# Tuning a helical minibinder for a PepSY-like protein

The starting design is a minibinder of 68 residues folded into three helices. Its target is a putative beta-lactamase-inhibitor-like, PepSY-like domain-containing protein from Chitinophagaceae. Every structure and binding outcome here is a computed prediction, with no assay behind it.

Target sequence: MKNTFFLICTGLMLTVGAQAQTKKKSASVKAKVSVPESVDASFKTNFAVAEGNKWSKNYTGNYVATFKNADSRTQVSEFNPAGIWVKSKTTFDVANPLPENITTAVQTKYAGSTINELEKVEIAGMTPYYRVKLTTADTKTKEIILNEEGSMVRL

Starting design: ESEKYKKFIKKLIKIYKKIYKEGKKKGMSKEEIKKEIEKFNEEKLKENPENAPYFEFVLELILNAIDD

The binder lays helix 3 across several of the target's strands and neighbouring loops. In that helix, Pro53, Tyr54 and Phe57 cover a patch around the target's Ile123, Met126 and Tyr129, while Leu61, Ile62 and Ala65 gather around its Leu155. The binder's Glu56 and Glu60 form salt bridges with the target's Lys87 and Arg131, respectively. From helix 1, Tyr5 and Ile9 reach the target's Met126, and Ile13 reaches its Leu155.

Each round makes substitutions in the incumbent, the best binder so far, and is judged against it.

## Round 1

Q: In which direction does Lys11→Arg + Phe57→Arg move predicted binding?

A: Downward. The variant has no reliable pose, so only the old contacts can guide us. The binder's Lys11, in helix 1, has no regular partner on the target, whereas Phe57 lies against the target's Met126 and Tyr129. Placing a charge on that largely nonpolar patch is the likelier cause, though the two substitutions are not separated.

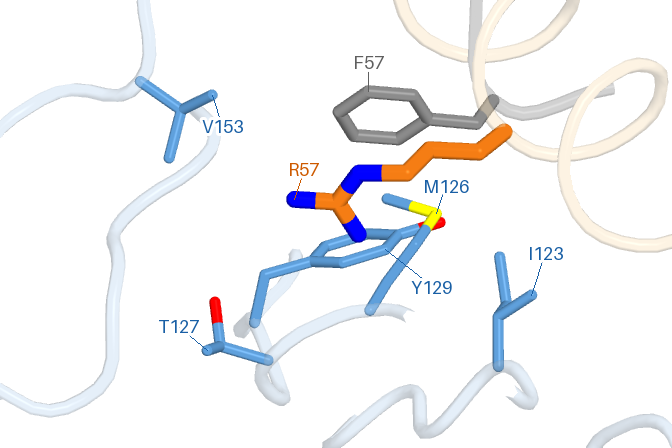
Phe57→Arg, overlaid on the earlier pose, near the target's Ile123, Met126 and Tyr129, with the old side chain gray, the new one orange and target residues blue. Only one of the repeated predictions is pictured each time, with dashes for its possible hydrogen bonds; the discussion ignores those that don't recur across predictions.

## Round 2

Q: Is Ile9→Arg + Leu61→Ser expected to bind better or worse than the incumbent?

A: Worse. The binder's Ile9 rests on the target's Met126, and Leu61 fits against its Ile145, Val153 and Leu155. Two hydrophobic side chains become polar, and the complex no longer takes a dependable shape. Lost nonpolar burial is a reasonable inference, but either substitution could be responsible.

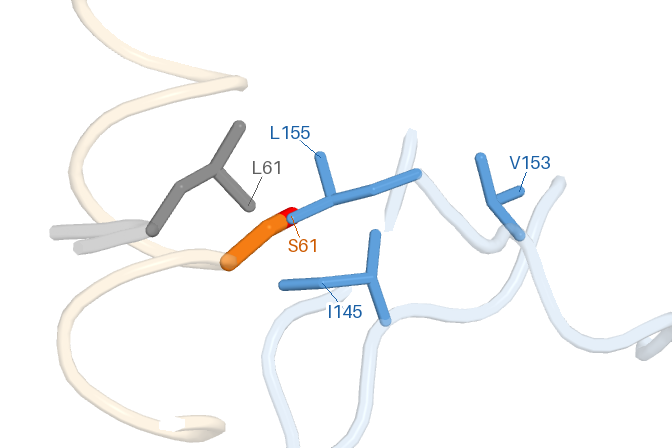
Leu61→Ser beside the target's Ile145, Val153 and Leu155.

## Round 3

Q: Would Pro53→Trp be a predicted gain or loss for binding?

A: A loss. The binder's Pro53, near the start of helix 3, sits against the target's Val86, Lys87 and Ile123. With tryptophan there, the binder cannot be placed with confidence. The large, rigid indole may be too bulky for this spot.

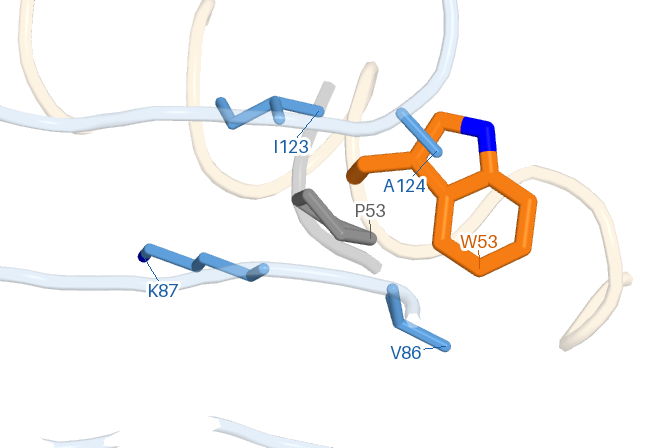
Pro53→Trp, overlaid on the earlier pose, with the target's Val86, Lys87, Ile123 and Ala124.

## Round 4

Q: Do the predictions argue for avoiding Glu60→Asp?

A: Yes, modelled binding drops. Besides its salt bridge, the binder's Glu60 hydrogen-bonds to the target's Tyr129 and leans on Arg131 and Ile145. The variant yields no trustworthy pose. Aspartate keeps the charge but is one carbon shorter and less suited to a helix, so reach or local stability may suffer.

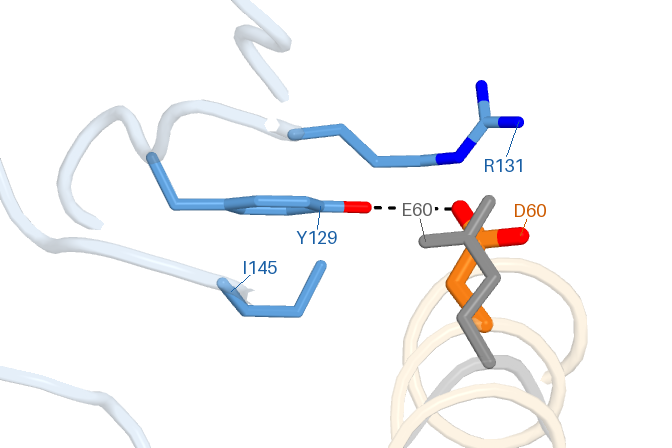
Glu60→Asp with the target's Tyr129, Arg131 and Ile145.

## Round 5

Q: Which way does computed binding move with Ile19→Val?

A: Neither way. The binder's Ile19, in helix 1, has no lasting contact with the target. In the variant's altered pose, Val19 meets the target's Phe5 and the binder's Phe40 meets its Cys9. These contacts with the target's hydrophobic N-terminal stretch bring no evident benefit, and the starting design remains the incumbent.

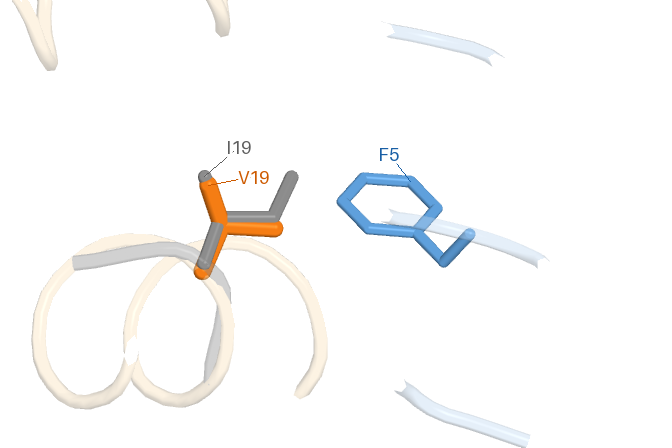
Ile19→Val near the target's Phe5, with the old binder overlaid on the new pose.

## Round 6

Q: Does Phe57→Ala leave predicted binding better or worse than the incumbent's?

A: Neither; it looks about equal. The ring's contacts with the target's Met126 and Tyr129 disappear, and alanine touches Ile123 instead. As the binder resettles, its Pro53 leaves Ile123, its Asn64 reaches the target's Ile145, and its Lys17 hydrogen-bonds to the backbone of Leu155. These new contacts may compensate. The ring is apparently dispensable, so its removal alone is unlikely to explain round 1. The substitution is not kept.

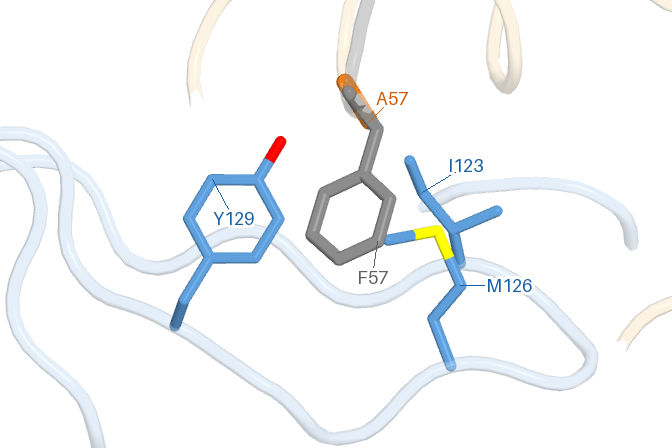
Phe57→Ala near the target's Ile123, Met126 and Tyr129, with the old binder overlaid on the new pose.

## Round 7

Q: Would Glu22→Tyr count as a gain or a loss in modelled binding?

A: Neither one. Position 22, in the binder's helix 1, has no consistent contact with the target as either residue. An aromatic ring seems to offer little without a surface to cover, and the incumbent stands.

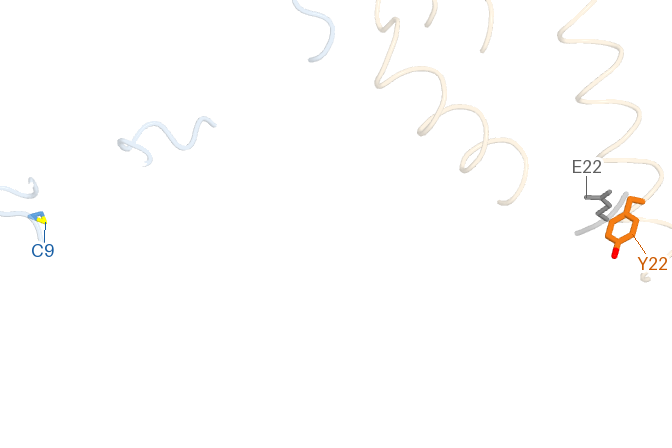
Glu22→Tyr with the target's Cys9.

## Round 8

Q: Should Glu36→Trp + Pro53→Glu be avoided, going by the predictions?

A: Not necessarily; the pair is neutral. Position 36, in the binder's helix 2, stays clear of the target. Glu53 retains proline's contacts with the target's Lys87 and Ile123 but not Val86, and in the adjusted pose the binder's Ile62 leaves the target's Leu155. Set beside round 3, this suggests that position 53 accepts a flexible side chain more readily than a bulky one. Neither substitution is carried forward.

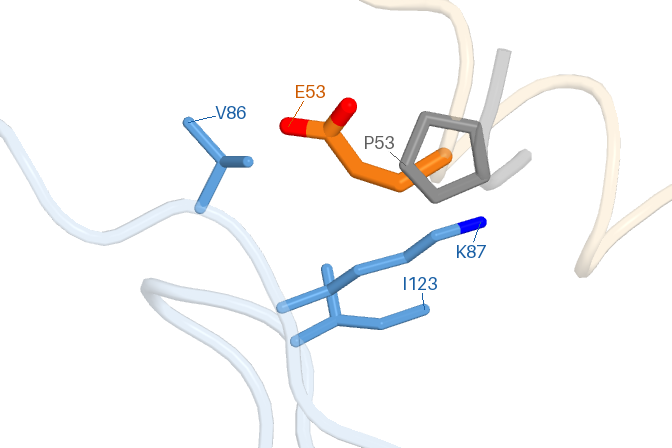
Pro53→Glu beside the target's Val86, Lys87 and Ile123.

## Round 9

Q: In which direction does Leu61→Glu take expected binding?

A: Downward. A carboxylate replaces the binder's leucine at the hydrophobic cluster of the target's Ile145, Val153 and Leu155, and no convincing pose emerges. Burying an unpaired charge is costly, which is the probable explanation. Because this substitution comes alone, it also strengthens the suspicion that losing Leu61 matters in round 2.

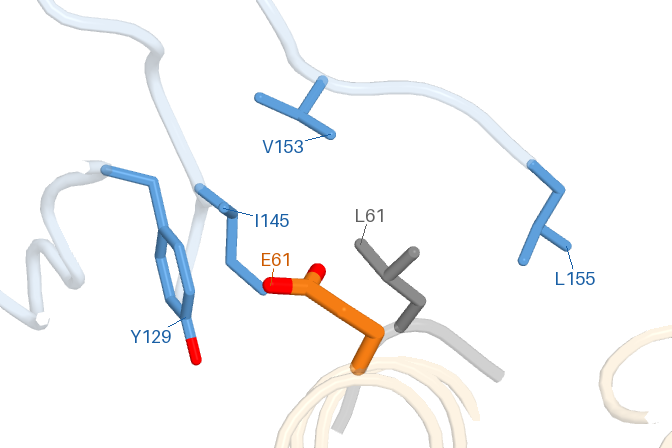
Leu61→Glu, overlaid on the earlier pose, with the target's Tyr129, Ile145, Val153 and Leu155.

## Round 10

Q: Is Phe57→Leu + Leu61→Glu predicted to bind better or worse than the incumbent?

A: Worse. Leucine keeps the binder nonpolar opposite the target's Met126 and Tyr129, but Glu61 again replaces the side chain facing the hydrophobic cluster, and the placement is again uncertain. Leu61→Glu is harmful by itself, so this round says little about Leu57.

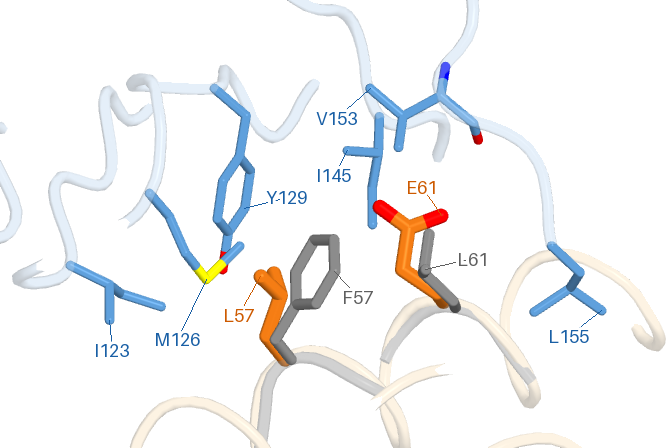
Phe57→Leu + Leu61→Glu, overlaid on the earlier pose, near the target's Met126, Tyr129, Ile145, Val153 and Leu155.

## Round 11

Q: Would Asn48→Gln be a gain or a loss for computed binding?

A: A large gain, and the variant becomes the incumbent. Position 48 lies in the binder's loop between helices 2 and 3, and neither amide keeps contact with the target. The pose changes, with the binder's Glu60 no longer lying against the target's Arg131 and its Ile62 leaving Leu155. The contacts do not explain the gain. One possibility is that the loop now presents helix 3 more favorably.

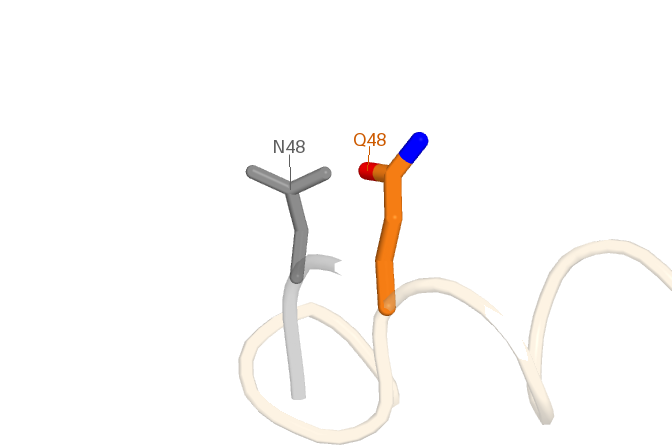
Asn48→Gln, with no target residue close enough to be drawn.

## Round 12

Q: With Gln48 in place, do the predictions advise avoiding Glu60→Asp?

A: Yes, predicted binding drops sharply. Asp60 keeps the salt bridge to the target's Arg131 and, like glutamate, sits near the negative Glu143, but it loses the hydrogen bond to Tyr129. The binder also moves, and its Tyr5 comes off the target's Gly125. As in round 4, charge alone seems insufficient; the shorter side chain may force a poorer fit to reach the arginine.

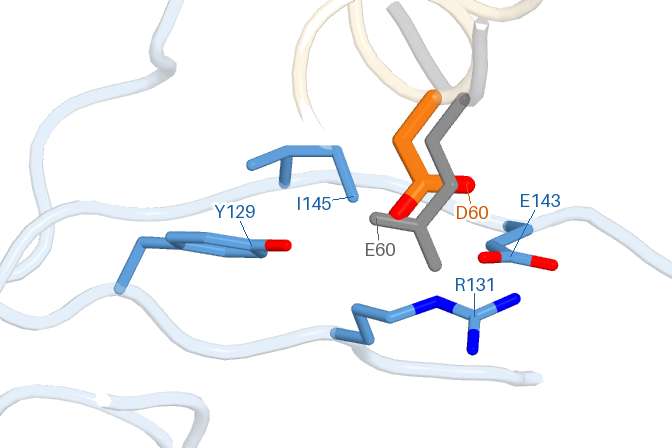
Glu60→Asp among the target's Tyr129, Arg131, Glu143 and Ile145.

## Round 13

Q: Which way does Leu45→Ile send modelled binding?

A: Upward, and the substitution is kept. In the incumbent, Leu45 of helix 2 rests on the target's Tyr59, and isoleucine does the same. Its different branching may suit the ring better, though the contacts do not establish this. The pose adjusts and the binder's Glu60 loses its hydrogen bond to the target's Tyr129, so that bond alone is unlikely to explain the preference for glutamate.

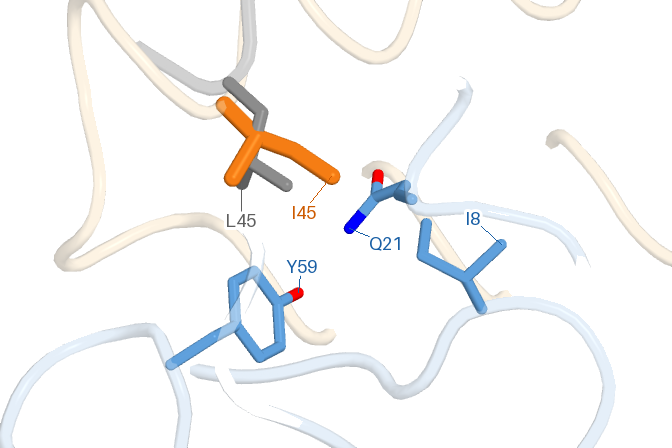
Leu45→Ile near the target's Ile8, Gln21 and Tyr59, with the old binder overlaid on the new pose.

## Round 14

Q: Does Tyr54→Phe leave expected binding better or worse than the incumbent's?

A: Neither; the two look about equal. Removing the hydroxyl costs the binder a hydrogen bond to the backbone of the target's Ala124, but the ring still covers Ile123 and Met126 despite some movement in the pose. The nonpolar contact probably matters more than the bond. Tyr54 stays.

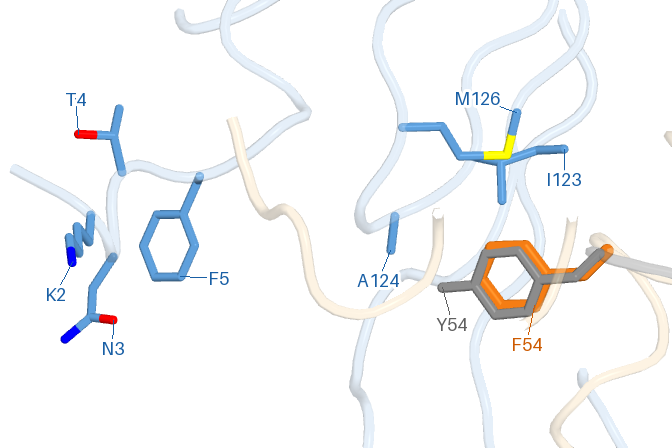
Tyr54→Phe with target residues including Ile123, Ala124 and Met126.

## Round 15

Q: Would Glu50→Gln + Asn64→Ile be a predicted gain or loss?

A: A gain, and both substitutions enter the incumbent. Position 50, in the binder's loop, has no stable target contact before or after. In helix 3, Asn64 touches only the target's Glu143, whereas Ile64 also reaches Ile145 in the altered pose. Extending the hydrophobic face beside Leu61 is a plausible benefit, but removing the loop's charge could also contribute, and neither is tried alone.

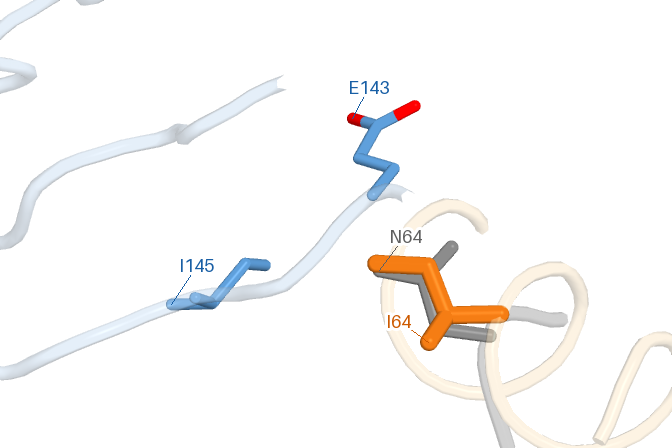
Asn64→Ile beside the target's Glu143 and Ile145.

## Round 16

Q: Should Ile15→Met be avoided on the computed evidence?

A: Not necessarily; it is neutral. The pose moves, but neither side chain at this position in the binder's helix 1 engages the target consistently. Exchanging one hydrophobic residue for another seems to matter little here, and Ile15 remains.

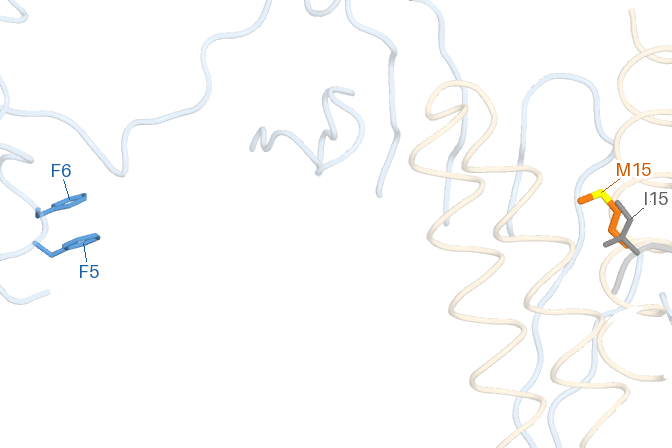
Ile15→Met with the target's Phe5 and Phe6.

## Round 17

Q: In which direction does Tyr5→Val move predicted binding?

A: Upward, giving a new incumbent. Both side chains, near the start of helix 1, touch the target's Gly125. With valine the binder repositions, and its Ser2 now lies against Gly125 and forms a backbone-to-backbone hydrogen bond with it. Glycine leaves the main chain accessible, and the smaller valine may let the binder's N-terminus approach it more closely.

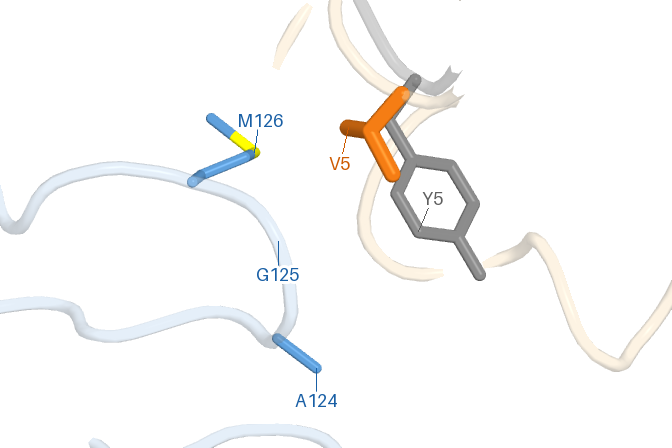
Tyr5→Val beside the target's Ala124, Gly125 and Met126.

## What the target wants

The best design carries Tyr5→Val + Leu45→Ile + Asn48→Gln + Glu50→Gln + Asn64→Ile. It is predicted to bind far better than the starting design, and its interface is modelled with confidence.

Final design: ESEKVKKFIKKLIKIYKKIYKEGKKKGMSKEEIKKEIEKFNEEKIKEQPQNAPYFEFVLELILIAIDD

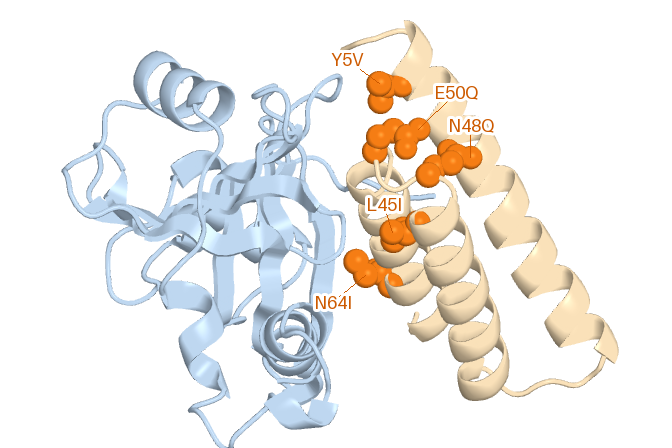
The whole final complex, with the target pale blue, the binder pale orange and side chains that differ from the start as orange spheres.

The predictions favor a hydrophobic face on helix 3, with leucine at binder position 61 against the target's Ile145, Val153 and Leu155. The binder's Ile13, Lys17, Ile62 and Ala65 surround Leu155, and Ile64, adopted together with Gln50, extends the face over Ile145. Opposite the target's Ile123 and Met126, either tyrosine or phenylalanine serves at position 54, while position 57 tolerates phenylalanine or alanine.

For charge pairing, the predictions favor glutamate at binder position 60, facing the target's Arg131. The binder's Glu56 pairs with the target's Lys87 and hydrogen-bonds to Tyr59, though its importance is untested. At the edges, they favor a compact valine at position 5 beside the target's Gly125, isoleucine at 45 against its Tyr59, and glutamine at 48, whose large effect appears indirect.

They weigh against glutamate at binder position 61, aspartate at 60 and tryptophan at 53. Arginine at 9 or 57 and serine at 61 are also suspect, although each appears only alongside another substitution.